# Nanobody substitutions against a Sphingopyxis DUF6894 protein

The target was a DUF6894 domain-containing protein from Sphingopyxis.

Target sequence: MPRFFFHLFDGAEEIDAQGSELDDDASALREAIRFGGGLLRDDPDMLVRDQGLRINVTDESGELNCALIVQIVDAKWRPPPGG

Starting nanobody, numbered sequentially along the chain: EVQLLESGGGLVQPGGSLRLSCAASGFFFLFVRMSWVRQAPGKGPEWVSGISGSRGKTYYARSVKGRFTISRDNSKNTLYLQMNSLRAEDTAVYYCARLAGGGDFGEDNLDFDYRGQGTLVTVSS

All structures and binding changes described here were computed by a model, and none was measured.

## Step 1: S52F

For the S52F variant, the predicted affinity held roughly steady. In CDR2, S52 rested against the target's D42, and phenylalanine also reached G38 and L39. The binder's F28 meanwhile exchanged target F6, G19 and S20 for I15 and D16. The wider contact at 52 brought no net benefit, and serine stayed.

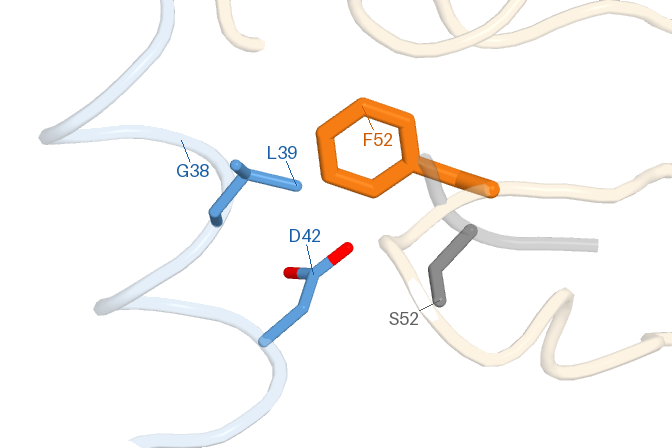
S52F beside target G38, L39 and D42, with the old side chain in gray, the new one in orange and target residues in blue. In every panel, a dashed line is a polar contact in that particular model; the description keeps to bonds found in a majority of the models.

## Step 2: F28P

Binding-wise, the F28P variant was predicted to be greatly improved. In CDR1, F28 had spread across target F6, G19, S20, L22 and F35, of which proline kept only F35. Nearby, the binder's G26 backbone took over from framework N77 in hydrogen bonding to target Q18, and binder L30 reached target D16. A salt bridge from binder D104 to target R41 was lost.

A compact, rigid proline may have set the loop in a shape that suited its neighbors. F28P was carried forward.

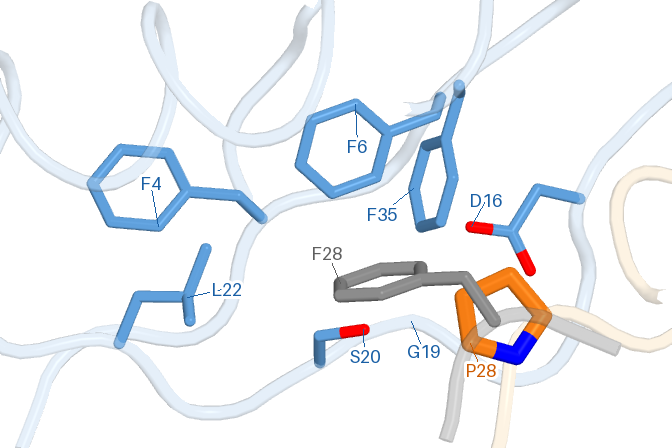
F28P with target residues including F6, G19, S20, L22 and F35.

## Step 3: F31L, G53S and G103D

Adding F31L, G53S and G103D was expected to make binding much weaker than in the best design so far. F31 of CDR1 sat in a hydrophobic patch formed by target F6, L8, F35, L39 and I55, and leucine no longer reached L39. Binder positions 53 and 103 still only grazed the target, while the G26 bond to target Q18 disappeared. Poorer filling of the patch was plausible, but no substitution was isolated, and all were dropped.

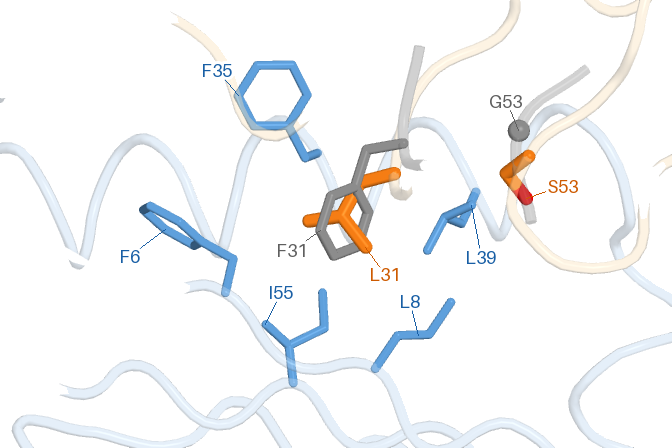
F31L and G53S with target F6, L8, F35, L39 and I55.

## Step 4: V32H

For the V32H variant, the computed affinity improved. V32 in CDR1 had no consistent partner on the target, whereas histidine lay against target F35, and the binder's P28 picked up target D16. The histidine ring probably extended the cover over this aromatic part of the target. V32H joined the best design so far.

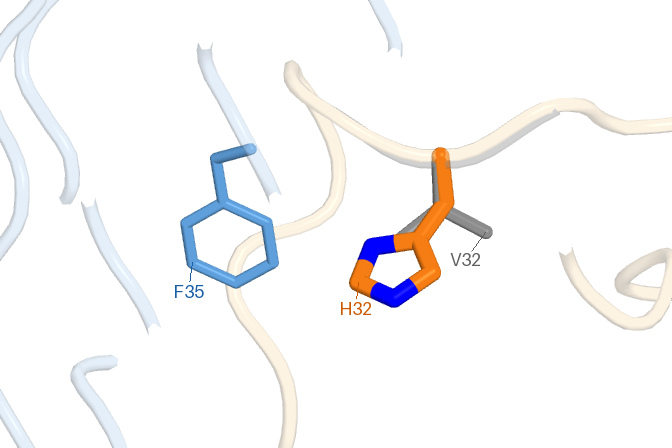
V32H beside target F35.

## Step 5: P28L

In modelled binding, the P28L variant was severely impaired. Leucine retained target D16 and F35 and added F6, but the binder lost the G26 bond to target Q18 and the L30 contact with target D16. Both had arrived with proline, which supported the idea that loop shape mattered more here than hydrophobic bulk. P28 stayed.

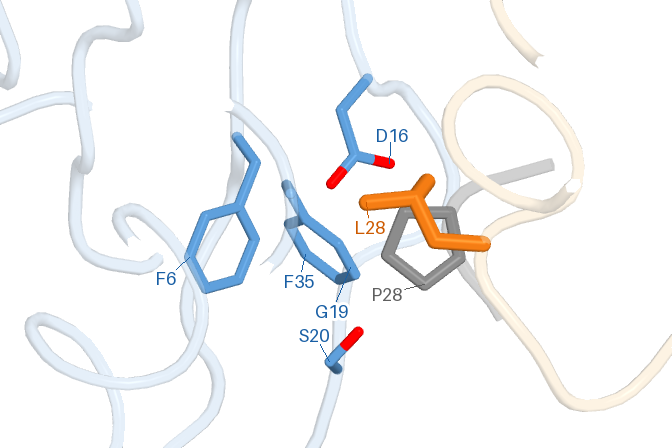
P28L with target F6, D16, G19, S20 and F35.

## Step 6: P28Q, F31L and G103Y

Introducing P28Q, F31L and G103Y was predicted to weaken binding sharply. The variant could not be placed reliably on the target, so its contacts offered no explanation. It had given up both the proline next to target F35 and the aromatic ring in the hydrophobic patch, although the CDR3 tyrosine could also have contributed. None was kept.

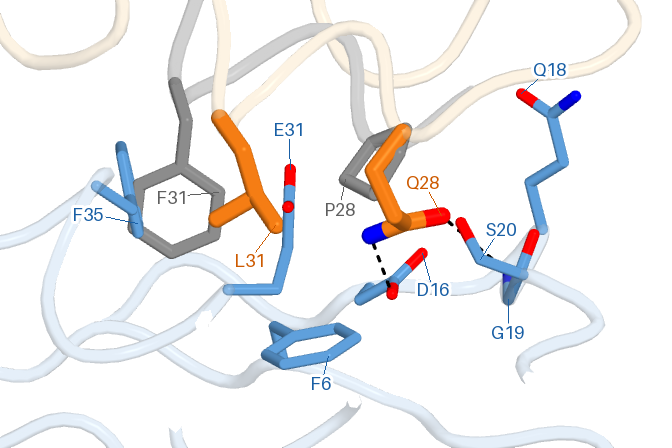
P28Q and F31L with target residues including F6, D16, Q18 and F35.

## Step 7: L30F

With L30F, the predicted affinity declined. L30 in CDR1 lay against target L8, E14 and D16, and phenylalanine kept these while adding I15. However, binder S54 lost its hydrogen bond to target E14 and its contact with L39, and binder P28 lost target D16. The larger ring may have displaced neighboring interactions, and leucine was retained.

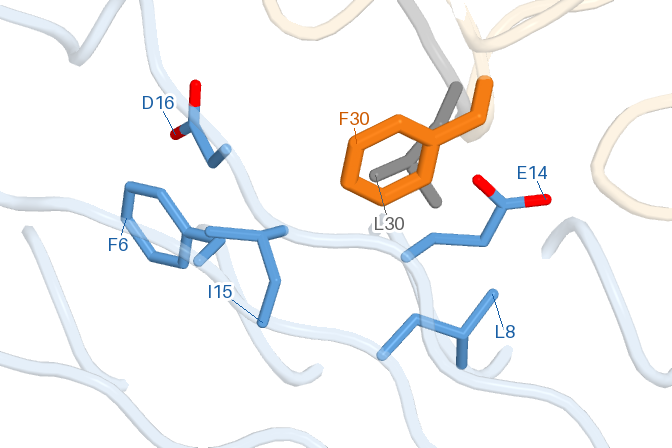
L30F with target F6, L8, E14, I15 and D16.

## Step 8: S52T, R55K and G101E

Binding-wise, the variant with S52T, R55K and G101E was computed to be improved. In CDR2, R55 had only brushed target D10, A12 and E14. Lysine formed salt bridges with target D10 and D50 and a hydrogen bond to the D10 backbone, despite lying near the target's positive R49. In CDR3, E101 made a salt bridge with target R34 where glycine had no stable contact. T52, like serine, rested on target D42.

Better charge pairing was the likely benefit, though the individual contributions were not separated. All three were carried forward.

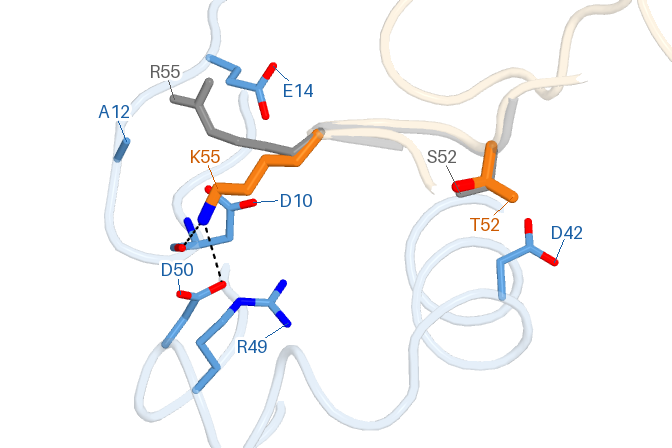
R55K and S52T with target D10, A12, E14, D42, R49 and D50.

## Step 9: E101D

Adding E101D was expected to make little difference to binding. The shorter aspartate preserved the salt bridge with target R34, suggesting that either acidic side chain had enough reach. The best design so far kept E101.

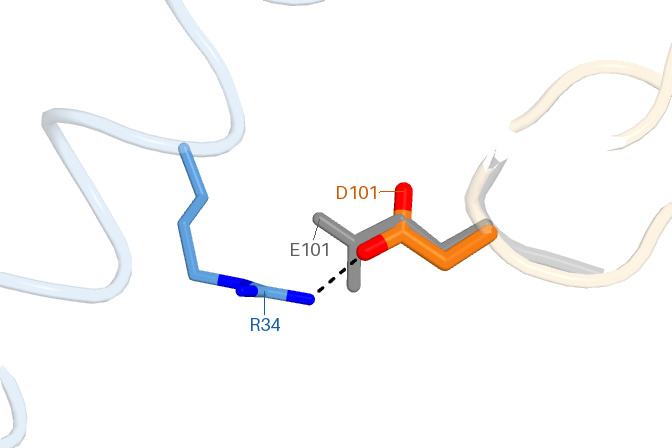
E101D beside target R34.

## Step 10: P28R, R33S and S54Y

For the variant with P28R, R33S and S54Y, the modelled affinity fell steeply. R28 gained a salt bridge with target D16 and hydrogen bonds to Q18 and S20. S33 had just a hydrogen bond to target D42, where arginine had formed a salt bridge. Y54 reached target L8 and M46 but lacked serine's bond to E14.

The binder's G26, L30 and H32 also lost their respective contacts with target Q18, D16 and F35. The new interactions apparently could not make up for a disturbed CDR1, and the set was dropped.

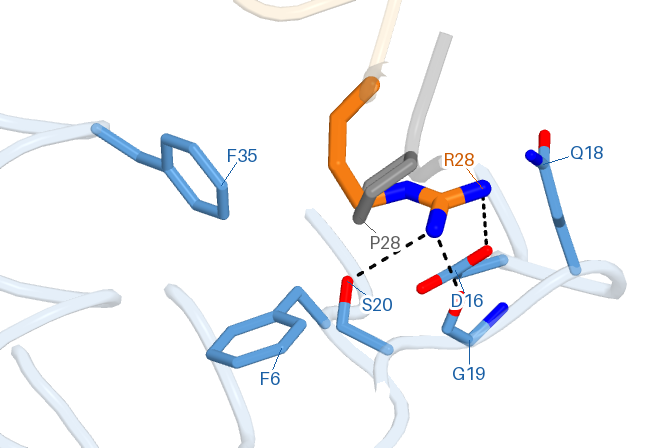
P28R with target residues including D16, Q18, S20 and F35.

## Step 11: H32A, T52K and S54R

Predicted binding was heavily impaired by H32A, T52K and S54R. Alanine gave up histidine's contact with target F35. K52 hydrogen bonded to the backbone of target D42, and R54 formed salt bridges with target D10 and E14, but binder K55 lost both its links to D10. The adjacent positive side chains may have competed for that acid. The cost could not be assigned to one substitution, and none was retained.

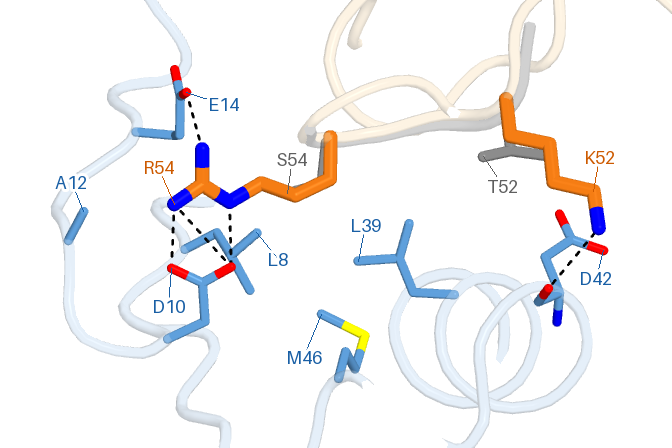
S54R and T52K with target residues including L8, D10, E14, L39 and D42.

## Step 12: T52F

Putting T52F into the binder was predicted to make binding weaker. Like threonine, the ring contacted only target D42, while binder P28 lost target G19 and binder K57 lost target D43. As in step 1, aromatic bulk seemed to offer no advantage beside this acidic residue. T52 stayed.

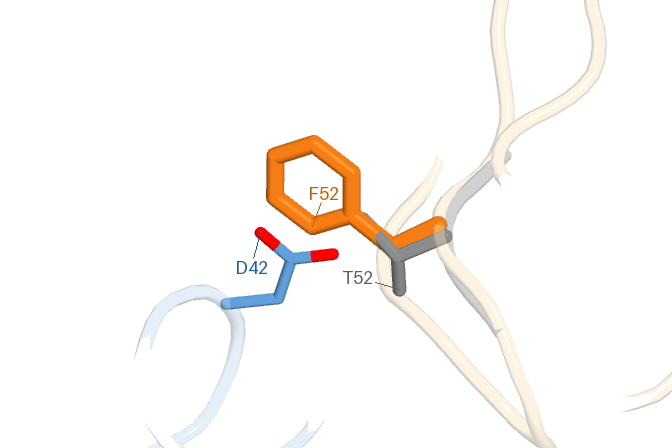
T52F beside target D42.

## Step 13: L30R

For the L30R variant, the computed affinity dropped sharply. Leucine had contacted target L8, E14 and D16, but no dependable bound arrangement emerged for arginine, leaving the cause uncertain. Together with L30F, this suggested that the site suited a moderately sized hydrophobic side chain despite the nearby acids. L30 was kept.

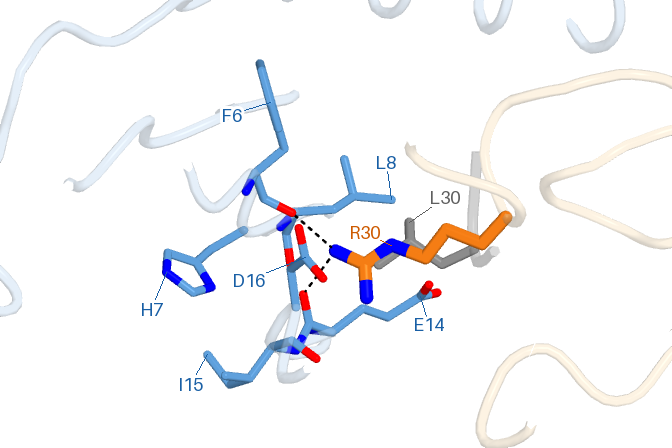
L30R with target residues including L8, E14 and D16.

## Step 14: G53Y

Binding-wise, the G53Y variant was modelled as greatly impaired. G53 in CDR2 had only skimmed target L39, whereas tyrosine lay against L39 and D42 and hydrogen bonded to the target's G38 backbone. In CDR1, however, P28 lost target D16 and G19, and H32 lost target F35. Making room for the ring may have shifted the binder, and glycine stayed.

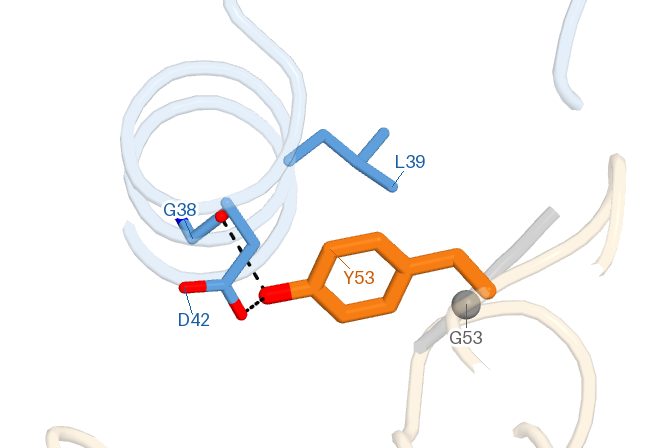
G53Y with target G38, L39 and D42.

## Step 15: G53N

Adding G53N was expected to make binding far weaker. Asparagine made fuller contact with target L39, but binder S54 lost its own contact there. K55 also lost its hydrogen bond to the target's D10 backbone, and P28 lost target G19. Since every replacement at 53 had fared poorly, the loop probably needed glycine's small size or backbone freedom. G53 was retained.

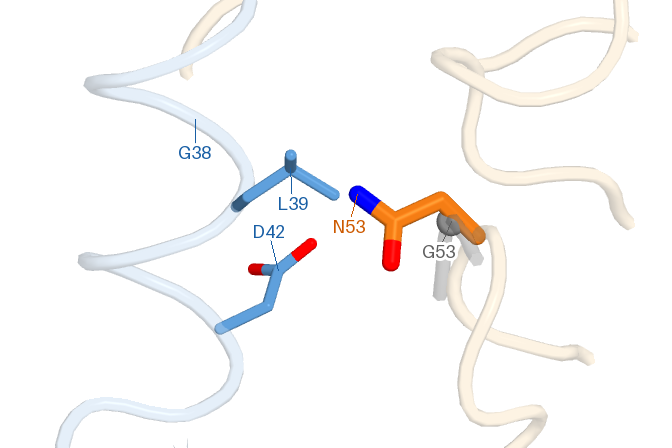
G53N with target G38, L39 and D42.

## Step 16: G26E, F31V and S54D

With G26E, F31V and S54D, the predicted affinity declined steeply. The modelled complex was too uncertain to read contacts from. On chemical grounds, valine could have underfilled the hydrophobic patch, aspartate could have repelled target D10 and E14, and glutamate could have altered the backbone that bonded to target Q18. These possibilities were not separated, and the set was dropped.

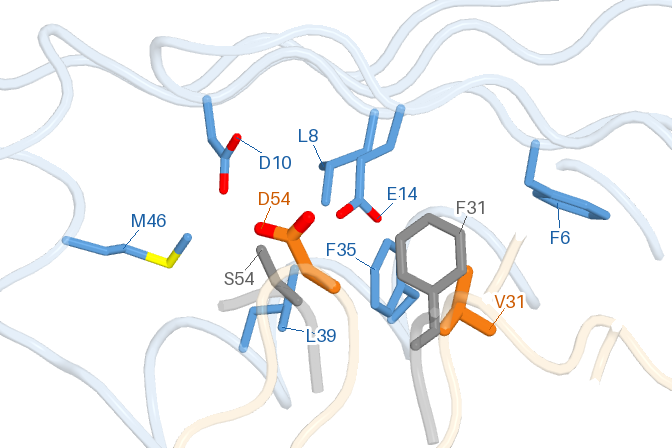
S54D and F31V with target residues including F6, L8, D10, E14, F35 and L39.

## Step 17: P28N, S54G and G102D

In computed binding, the variant with P28N, S54G and G102D was impaired. N28 hydrogen bonded to target D16 and stayed against F35, but G54 lacked serine's bonds to target D10 and E14, and D102 found no lasting partner. Binder K55 traded its salt bridge with target D10 for other contacts, while G26 lost target Q18 and H32 lost target F35. Changes in both CDR1 and CDR2 may have contributed, and none was kept.

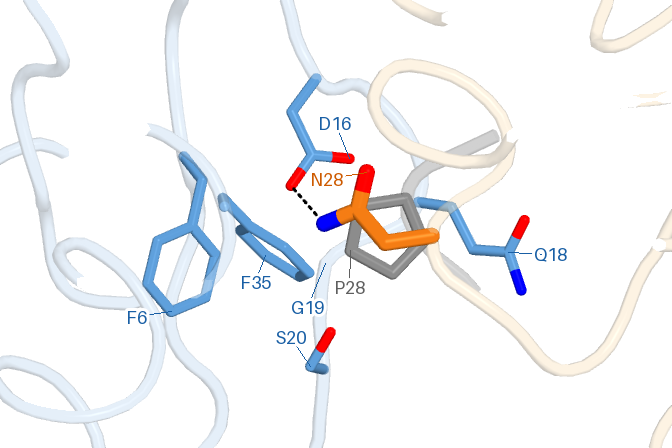
P28N with target residues including D16, Q18, G19 and F35.

## Step 18: S54G

On its own, S54G was predicted to make binding weaker. Serine had hydrogen bonded to target D10 and E14 and rested on L39, all of which glycine merely grazed. Binder P28 also lost target D16 and G19, and H32 lost target F35. The small hydroxyl side chain probably helped seat the binder beside the two acids, and S54 stayed.

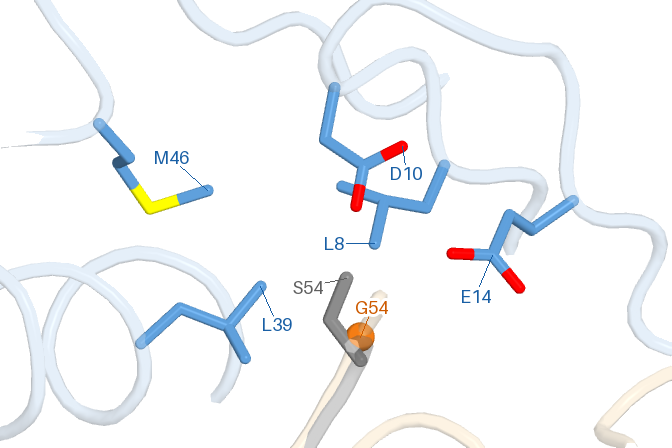
S54G with target L8, D10, E14, L39 and M46.

## The final design

The best design overall came from step 8 and carried F28P, V32H, S52T, R55K and G101E. It was predicted to bind far better than the start, and its interface was modelled with confidence.

Final sequence: EVQLLESGGGLVQPGGSLRLSCAASGFPFLFHRMSWVRQAPGKGPEWVSGITGSKGKTYYARSVKGRFTISRDNSKNTLYLQMNSLRAEDTAVYYCARLAEGGDFGEDNLDFDYRGQGTLVTVSS

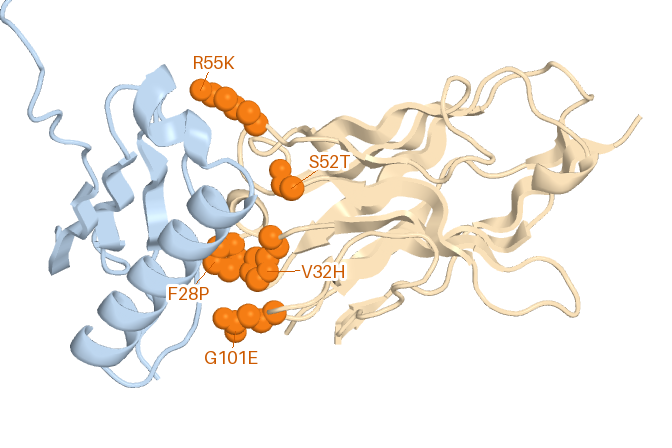
The whole final complex, with the target in pale blue, the binder in pale orange and side chains that differ from the start as orange spheres.

## What the target wanted from a binder

In CDR1, the predictions favored rigid P28, aliphatic L30 and the H32 ring against target F35, with the G26 backbone bonded to target Q18. F31 filled the target's hydrophobic patch of F6, L8, F35, L39 and I55, although it was only ever replaced alongside other substitutions.

In CDR2, they favored glycine at 53 and small hydroxyl side chains at 52 and 54. Complementary charges completed the interface: binder R33 with target D42, K55 with target D10 and D50, K57 with target D43, and either acid at 101 with target R34.

The predictions argued against replacing P28 or G53, putting phenylalanine or arginine at 30, swapping T52 for phenylalanine, or removing the S54 side chain. Larger residues often gained contacts of their own while predicted binding fell, so a new contact was best weighed against what the rest of CDR1 and CDR2 gave up.